User: The target is the Lj965 prophage protein from bacteria, possibly just one domain.

Target sequence: MADMHLTQAEADALLAMAKHRSDEERYDFPMGGQSLSIPLRSHDHREHFLLDLHRARINLAKVKFQSRARQVVVLARLDLGGAPHRNPDDTEVPAPHLHLYREGYGHRWAYPVPAERFRDVADLWRTLEDFMAYCNIVEPPIIERGLFT

Starting nanobody: QVQLVESGGGSVQAGGSLRLSCAASGYIDSDFASGWFRQAPGKEREGVAALFWSNGDTYYADSVKGRFTVSLDNAKNTVYLQMNSLKPEDTALYYCAAKRNRGGVSDNPLSWTYWGQGTQVTVSA

Computed backbone of the complex, before any changes:
Amino acid sequence: MADMHLTQAEADALLAMAKHRSDEERYDFPMGGQSLSIPLRSHDHREHFLLDLHRARINLAKVKFQSRARQVVVLARLDLGGAPHRNPDDTEVPAPHLHLYREGYGHRWAYPVPAERFRDVADLWRTLEDFMAYCNIVEPPIIERGLFT
Amino acid sequence: QVQLVESGGGSVQAGGSLRLSCAASGYIDSDFASGWFRQAPGKEREGVAALFWSNGDTYYADSVKGRFTVSLDNAKNTVYLQMNSLKPEDTALYYCAAKRNRGGVSDNPLSWTYWGQGTQVTVSA
């Protein structure tokens, strides 16, 4: 359980809330073994969020994208690659899967990735764009996709 | 702040080798990445090679893979570019660049914070 408890209505509102970059820093799509947390804010500056990106060092297809509210509350997490997730009702959901905040469970519930929102989960850049849209990031951070090959 | 000074440029015949050096000074630590860029007359500045200071991982443009090697001497705060099997198309002004690690390295010059003044490399046929 996270340190902060949200009602389901609060969490749903925060997930849907329009989010804007908080700085003009230039970030890079993570290379193997890298993690970053990018600050976001609501339009009125009263709510604060983090967009977390992580990429495994060895299995480069294992990537996590995450949105947090108020420093600690995971609202949504998309897991690409990796092991299946076992839900609290003992069902399993294979990767890729989408964790969503559920009151009383934190982010322990995962669901199949909705195909209408995530058009090509093999394309990591497109999937990041779709995740940002899923979290209503309307003014996204500056993230560079051009990498040395 | 960080200052970068390149050296080691010059003229060589095709097939030759050169080693460029980039001495870094100021507030620099393992939270940095270094890169080499080059610009030929009338062309855009392009990425050549990059490394992370923390773990030494390296990256190269396709046009130089197998011929160029980027490396770091942590004790001297100096980044090197060893250029072997040089071709006339490698002729350019070579720049050292640095940035704080923000998830990766990019071949987009706008993503790099600190720049040297450049050192000329000329490769004759």

Where is the site?

Reply: It spans the target's E25–L36 stretch of loop and strand, R57, and the loop around R145–F148. Numbering is sequential along each chain, and residues are the nanobody's unless marked as the target's. All structures and outcomes here are computed, not measured.

User: In CDR1, S34 has no lasting target contact, while D107 in CDR3 rests against target F148. I'm worried S34M/D107S might wreck binding. Should I be?

Reply: No, predicted binding improves, making this the best design so far. S107 still meets target F148 and adds a backbone hydrogen bond with target G146. M34 makes no contact, and framework K65 loses its bond to target T149's backbone. A small, uncharged residue may fit better at 107, though the edits aren't separated.

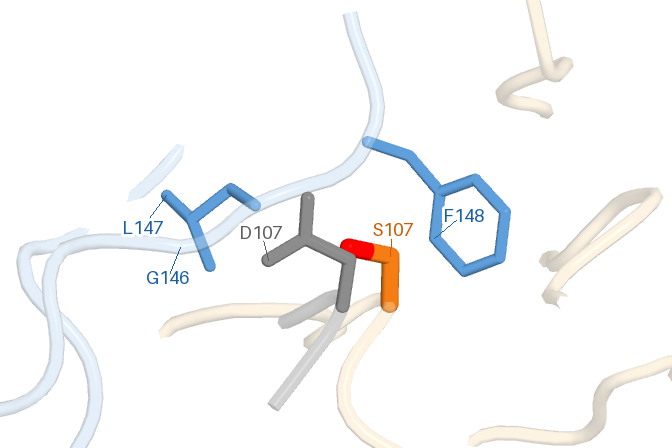
D107S by target G146, L147 and F148, with the old side chain gray, the new orange and the target blue. Throughout, dashed lines are the polar contacts of just the one model drawn; a bond that most other predictions lack is treated as absent in the text.

User: A33 in CDR1 doesn't engage the target. Is A33V neutral?

Reply: Yes, it's predicted to be about neutral and isn't kept. Valine also stays off the target, and K65 loses a hydrogen bond to target T149.

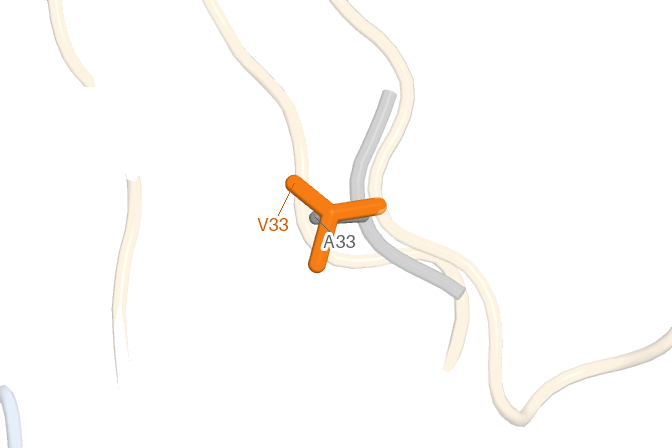
A33V, with no target residue close enough to draw.

User: F32 and CDR2's W53 lack steady contacts, while S107 meets target G146 and F148. Can I order F32W/W53R/S107D without losing binding?

Reply: No, predicted binding drops. W32 and R53 add no contacts. D107 loses the backbone bond to target G146, a possible cause, although framework D62 gains a bond to target T149.

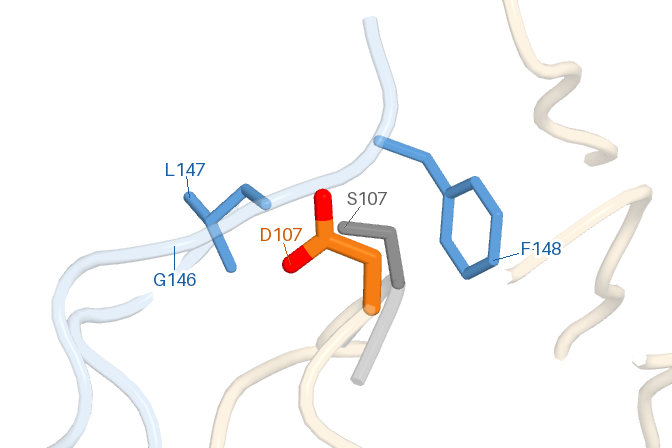
S107D by target G146, L147 and F148.

User: In CDR3, G103 hydrogen-bonds backbone to backbone with target M31, and N108 grazes target E144 and G146. Is G103T/N108G predicted to bind more strongly?

Reply: No, far more weakly, with no reliable binding arrangement. Threonine may crowd the close backbone approach, or glycine at 108 may loosen the loop.

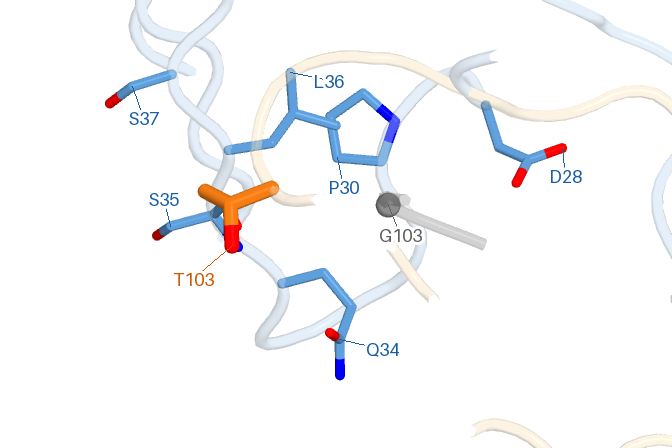
G103T laid onto the earlier design's pose, near target D28, P30, Q34 and L36.

User: In CDR2, D57 forms a salt bridge with target R57, and Y59 lies against target M31 and F148. G104 skims target D28, F29 and M31. Should I worry about D57N/Y59A/G104S?

Reply: Yes, predicted binding worsens sharply, and the nanobody can't be placed reliably. Losing the aromatic ring between two hydrophobic residues is one plausible cause.

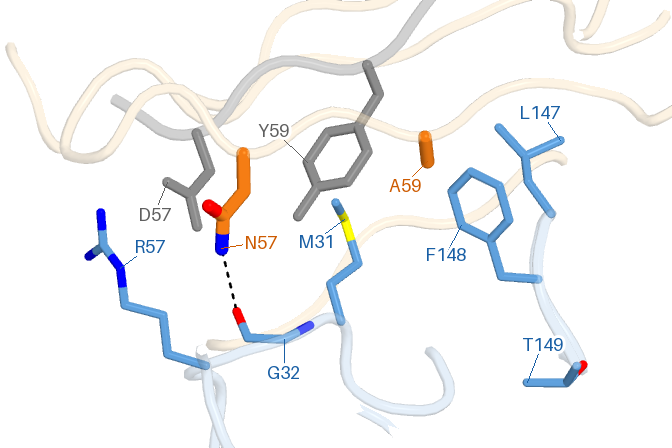
Y59A and D57N near target M31, R57 and F148.

User: D57 pairs with target R57, S107 meets target G146 and F148, and S111 hydrogen-bonds to target E144. Is D57L/S107R/S111A neutral?

Reply: No, it's predicted to be very detrimental, leaving no dependable complex. Arginine may be too bulky at 107, but the other edits also remove polar groups that contacted the target.

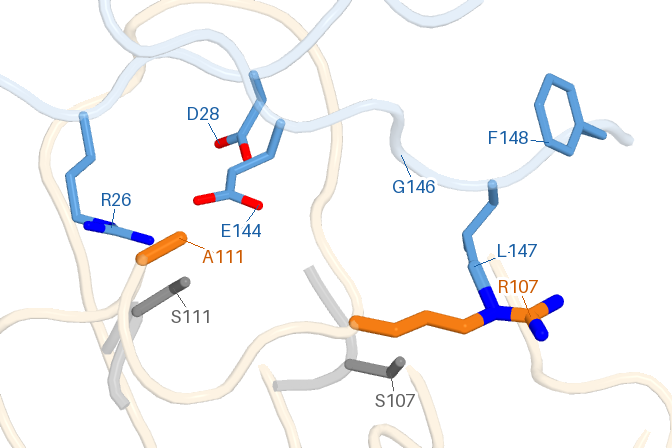
S107R and S111A near target E144, G146 and F148.

User: A33 and CDR2's S54 have no steady contacts, while K99 in CDR3 forms a salt bridge with target D28. Is A33V/S54D/K99H safe to order?

Reply: Yes, predicted binding improves, and it becomes the best design so far. D54 hydrogen-bonds to target Q34, while V33 and H99 make no contact. Framework F37 and CDR3's V105 now nestle against target L147, with V105 also bonding to its backbone. These gains may outweigh losing the salt bridge, S107's contact with target F148 and K65's bond to target T149.

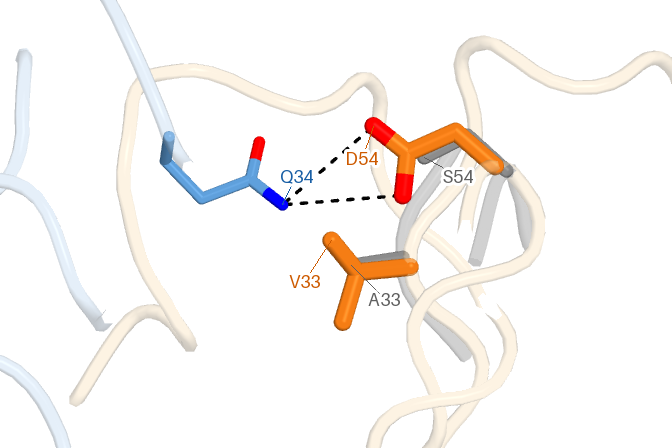
S54D and A33V, with target Q34.

User: D57 still pairs with target R57. S107 now bonds to target R145's backbone and lies against target G146 and L147. Is D57F/S107Y predicted to bind more strongly?

Reply: No, much more weakly, with no trustworthy placement. Either new ring could be too large, and tyrosine may not fit so near the target's backbone.

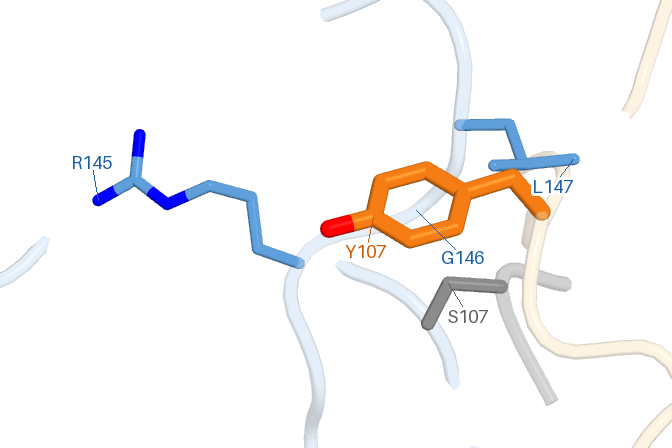
S107Y laid onto the earlier design's pose, beside target R145, G146 and L147.

User: W53 has no lasting contact. Might W53R alone wreck binding?

Reply: No, it's predicted to enhance binding and becomes the best design so far. R53 doesn't engage the target either, so contacts don't explain the gain. The earlier loss with W53R may reflect its companion edits or the different background.

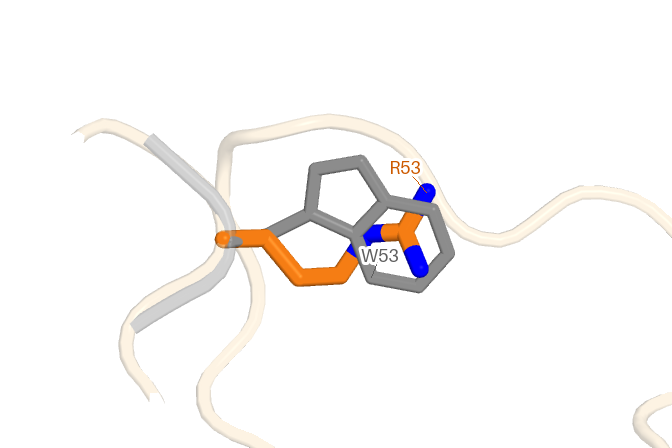
W53R, with no target residue close enough to draw.

User: D54 bonds to target Q34, and H99 has no steady partner. Is reverting them with D54S/H99K neutral?

Reply: No, predicted binding falls steeply. S54 loses target Q34, while K99 regains its salt bridge with target D28. S106 and N108 also pick up target E144, and L110 meets target R26. Those contacts apparently can't replace the D54/H99 pair, though which member matters is unresolved.

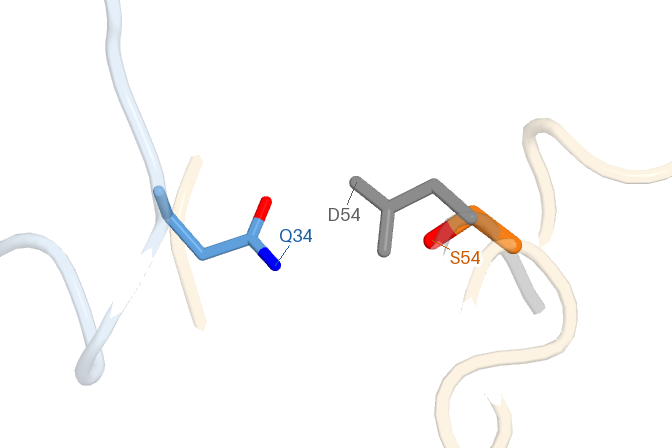
D54S beside target Q34.

User: F52 in CDR2 sits against target M31 and Q34. G104 skims target D28, F29 and M31, and N108 grazes target R26. Can I safely order F52H/G104I/N108R?

Reply: No, predicted binding drops heavily, and no convincing complex emerges. Histidine is less hydrophobic, isoleucine adds bulk, and arginine could repel target R26, so any might contribute.

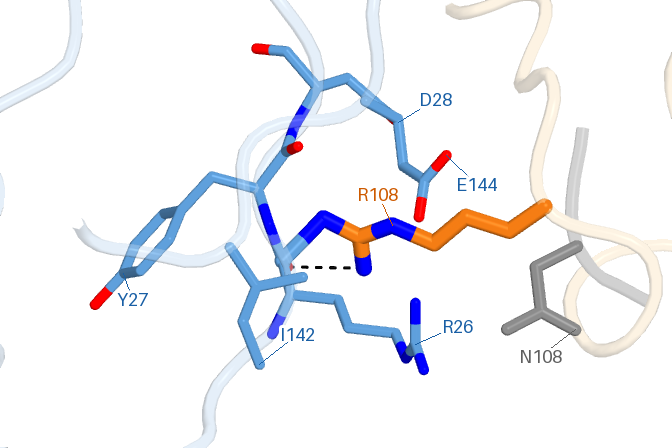
N108R near target R26, D28 and E144.

User: S106 in CDR3 only brushes target D28 and L147. Is S106T predicted to bind more strongly?

Reply: No, far more weakly, without a reliable placement. Such light contacts don't explain it, but threonine's branched side chain may crowd or reshape the loop.

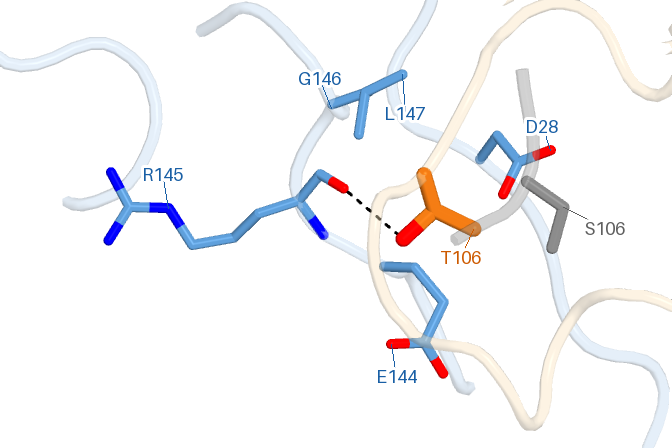
S106T near target D28, G146 and L147.

User: N55 in CDR2 leans on target R57 and hydrogen-bonds to it through its own backbone. G103 bonds to target M31. Should N55S/G103A worry me?

Reply: Yes, predicted binding is far worse, and the arrangement becomes uncertain. Even a methyl may be too much at 103, though shortening N55 could also contribute.

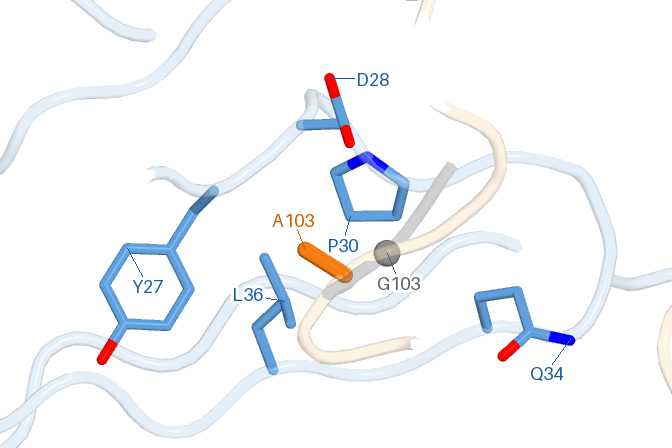
G103A laid onto the earlier design's pose, near target D28, P30 and Q34.

User: Is G103S alone neutral, given glycine's backbone bond with target M31?

Reply: No, it's predicted to be highly detrimental, with no dependable complex. This isolates the position, suggesting it needs glycine's small size or backbone flexibility.

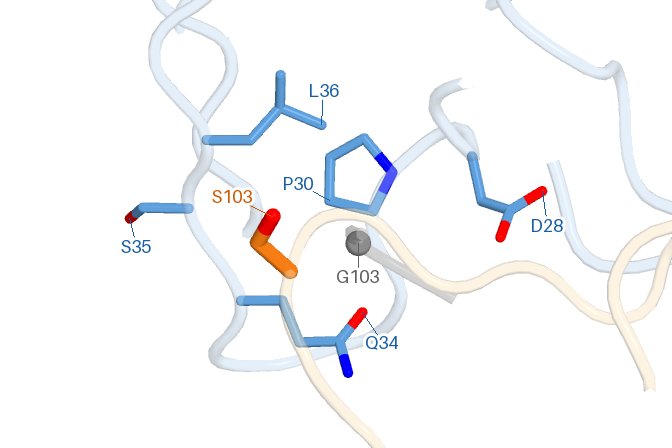
G103S near target D28, P30, Q34 and L36.

User: F52 meets target M31 and Q34, and Y59 meets target M31 and F148. Can I order F52Y/Y59S without losing binding?

Reply: No, expect a large drop, with no credible placement. Serine removes a broad hydrophobic surface, and the added hydroxyl at 52 may not fit.

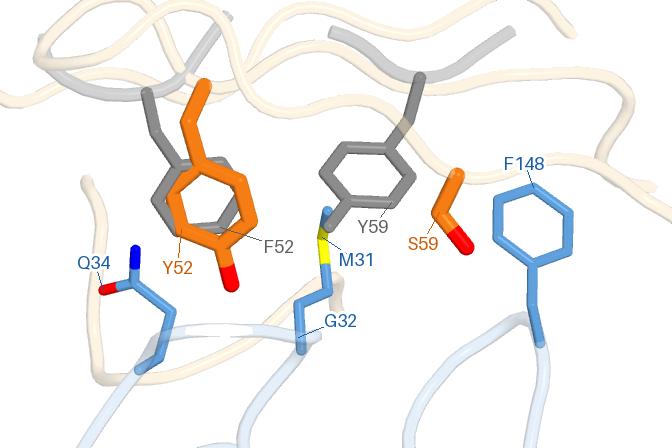
Y59S and F52Y near target M31, Q34 and F148.

User: D57 has its salt bridge with target R57. Is D57G predicted to bind more strongly?

Reply: No, it appears comparable and isn't kept. G57 only grazes target R57, and R102 loses target E25 and Y27. However, N55 and Y59 gain hydrogen bonds to target G32's backbone, and A61 meets target F148. These may compensate, so D57's salt bridge looks dispensable.

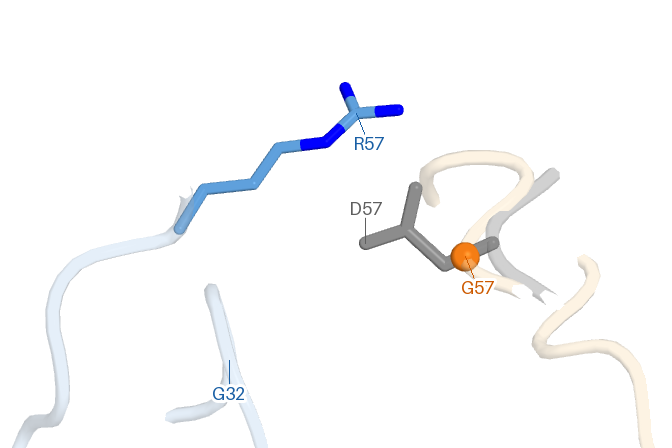
D57G near target G32 and R57.

User: Y59 meets target M31 and F148, and G103 bonds to target M31. R102 in CDR3 forms a salt bridge with target E25, lies against target Y27 and shares a backbone bond with target D28. Should I worry about Y59V/R102V/G103N?

Reply: Yes, predicted binding is far worse, with no reliable arrangement. Replacing G103 might suffice, but Y59's ring and R102's charge vanish too.

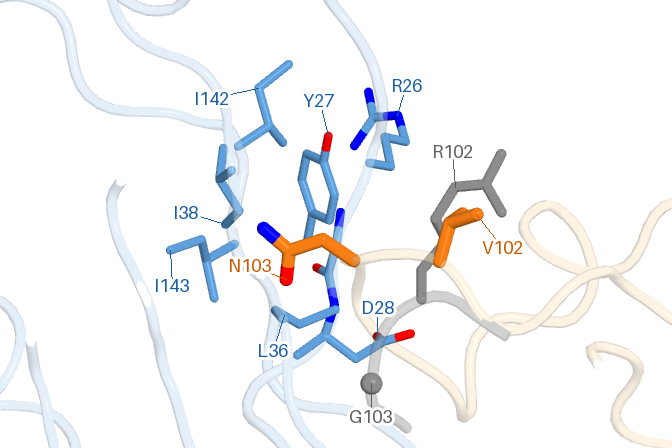
G103N and R102V laid onto the earlier design's pose, near target Y27, D28 and L36.

User: Which design is best overall?

Reply: The one carrying A33V/S34M/W53R/S54D/K99H/D107S. It's predicted to bind far better than the start, with a confidently modelled interface.

Final sequence: QVQLVESGGGSVQAGGSLRLSCAASGYIDSDFVMGWFRQAPGKEREGVAALFRDNGDTYYADSVKGRFTVSLDNAKNTVYLQMNSLKPEDTALYYCAAHRNRGGVSSNPLSWTYWGQGTQVTVSA

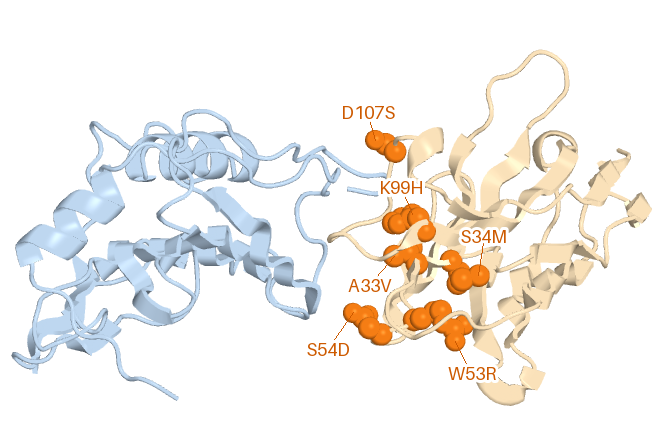
The final complex, with the target pale blue, the binder pale orange and side chains differing from the start as orange spheres.

User: What does this target want from a binder?

Reply: The predictions favor hydrophobic cover for target M31, L147 and F148, supplied by F37, A50, F52, Y59 and V105. Around it, D54 and N101 hydrogen-bond to target Q34, and R102 reaches target E25, Y27 and D28. They also favor D54 and H99 together, and R53 for reasons the contacts leave unclear. Salt bridges from positions 57 and 99 appear optional.

In CDR3, they favor small residues, with G103 and V105 bonding to the target's backbone and serines at 106 and 107. The clearest things to avoid are replacing G103 and putting threonine at 106. Bulk at 104 or 107 and changes to F52 or Y59 also look risky, though those appear only alongside other edits.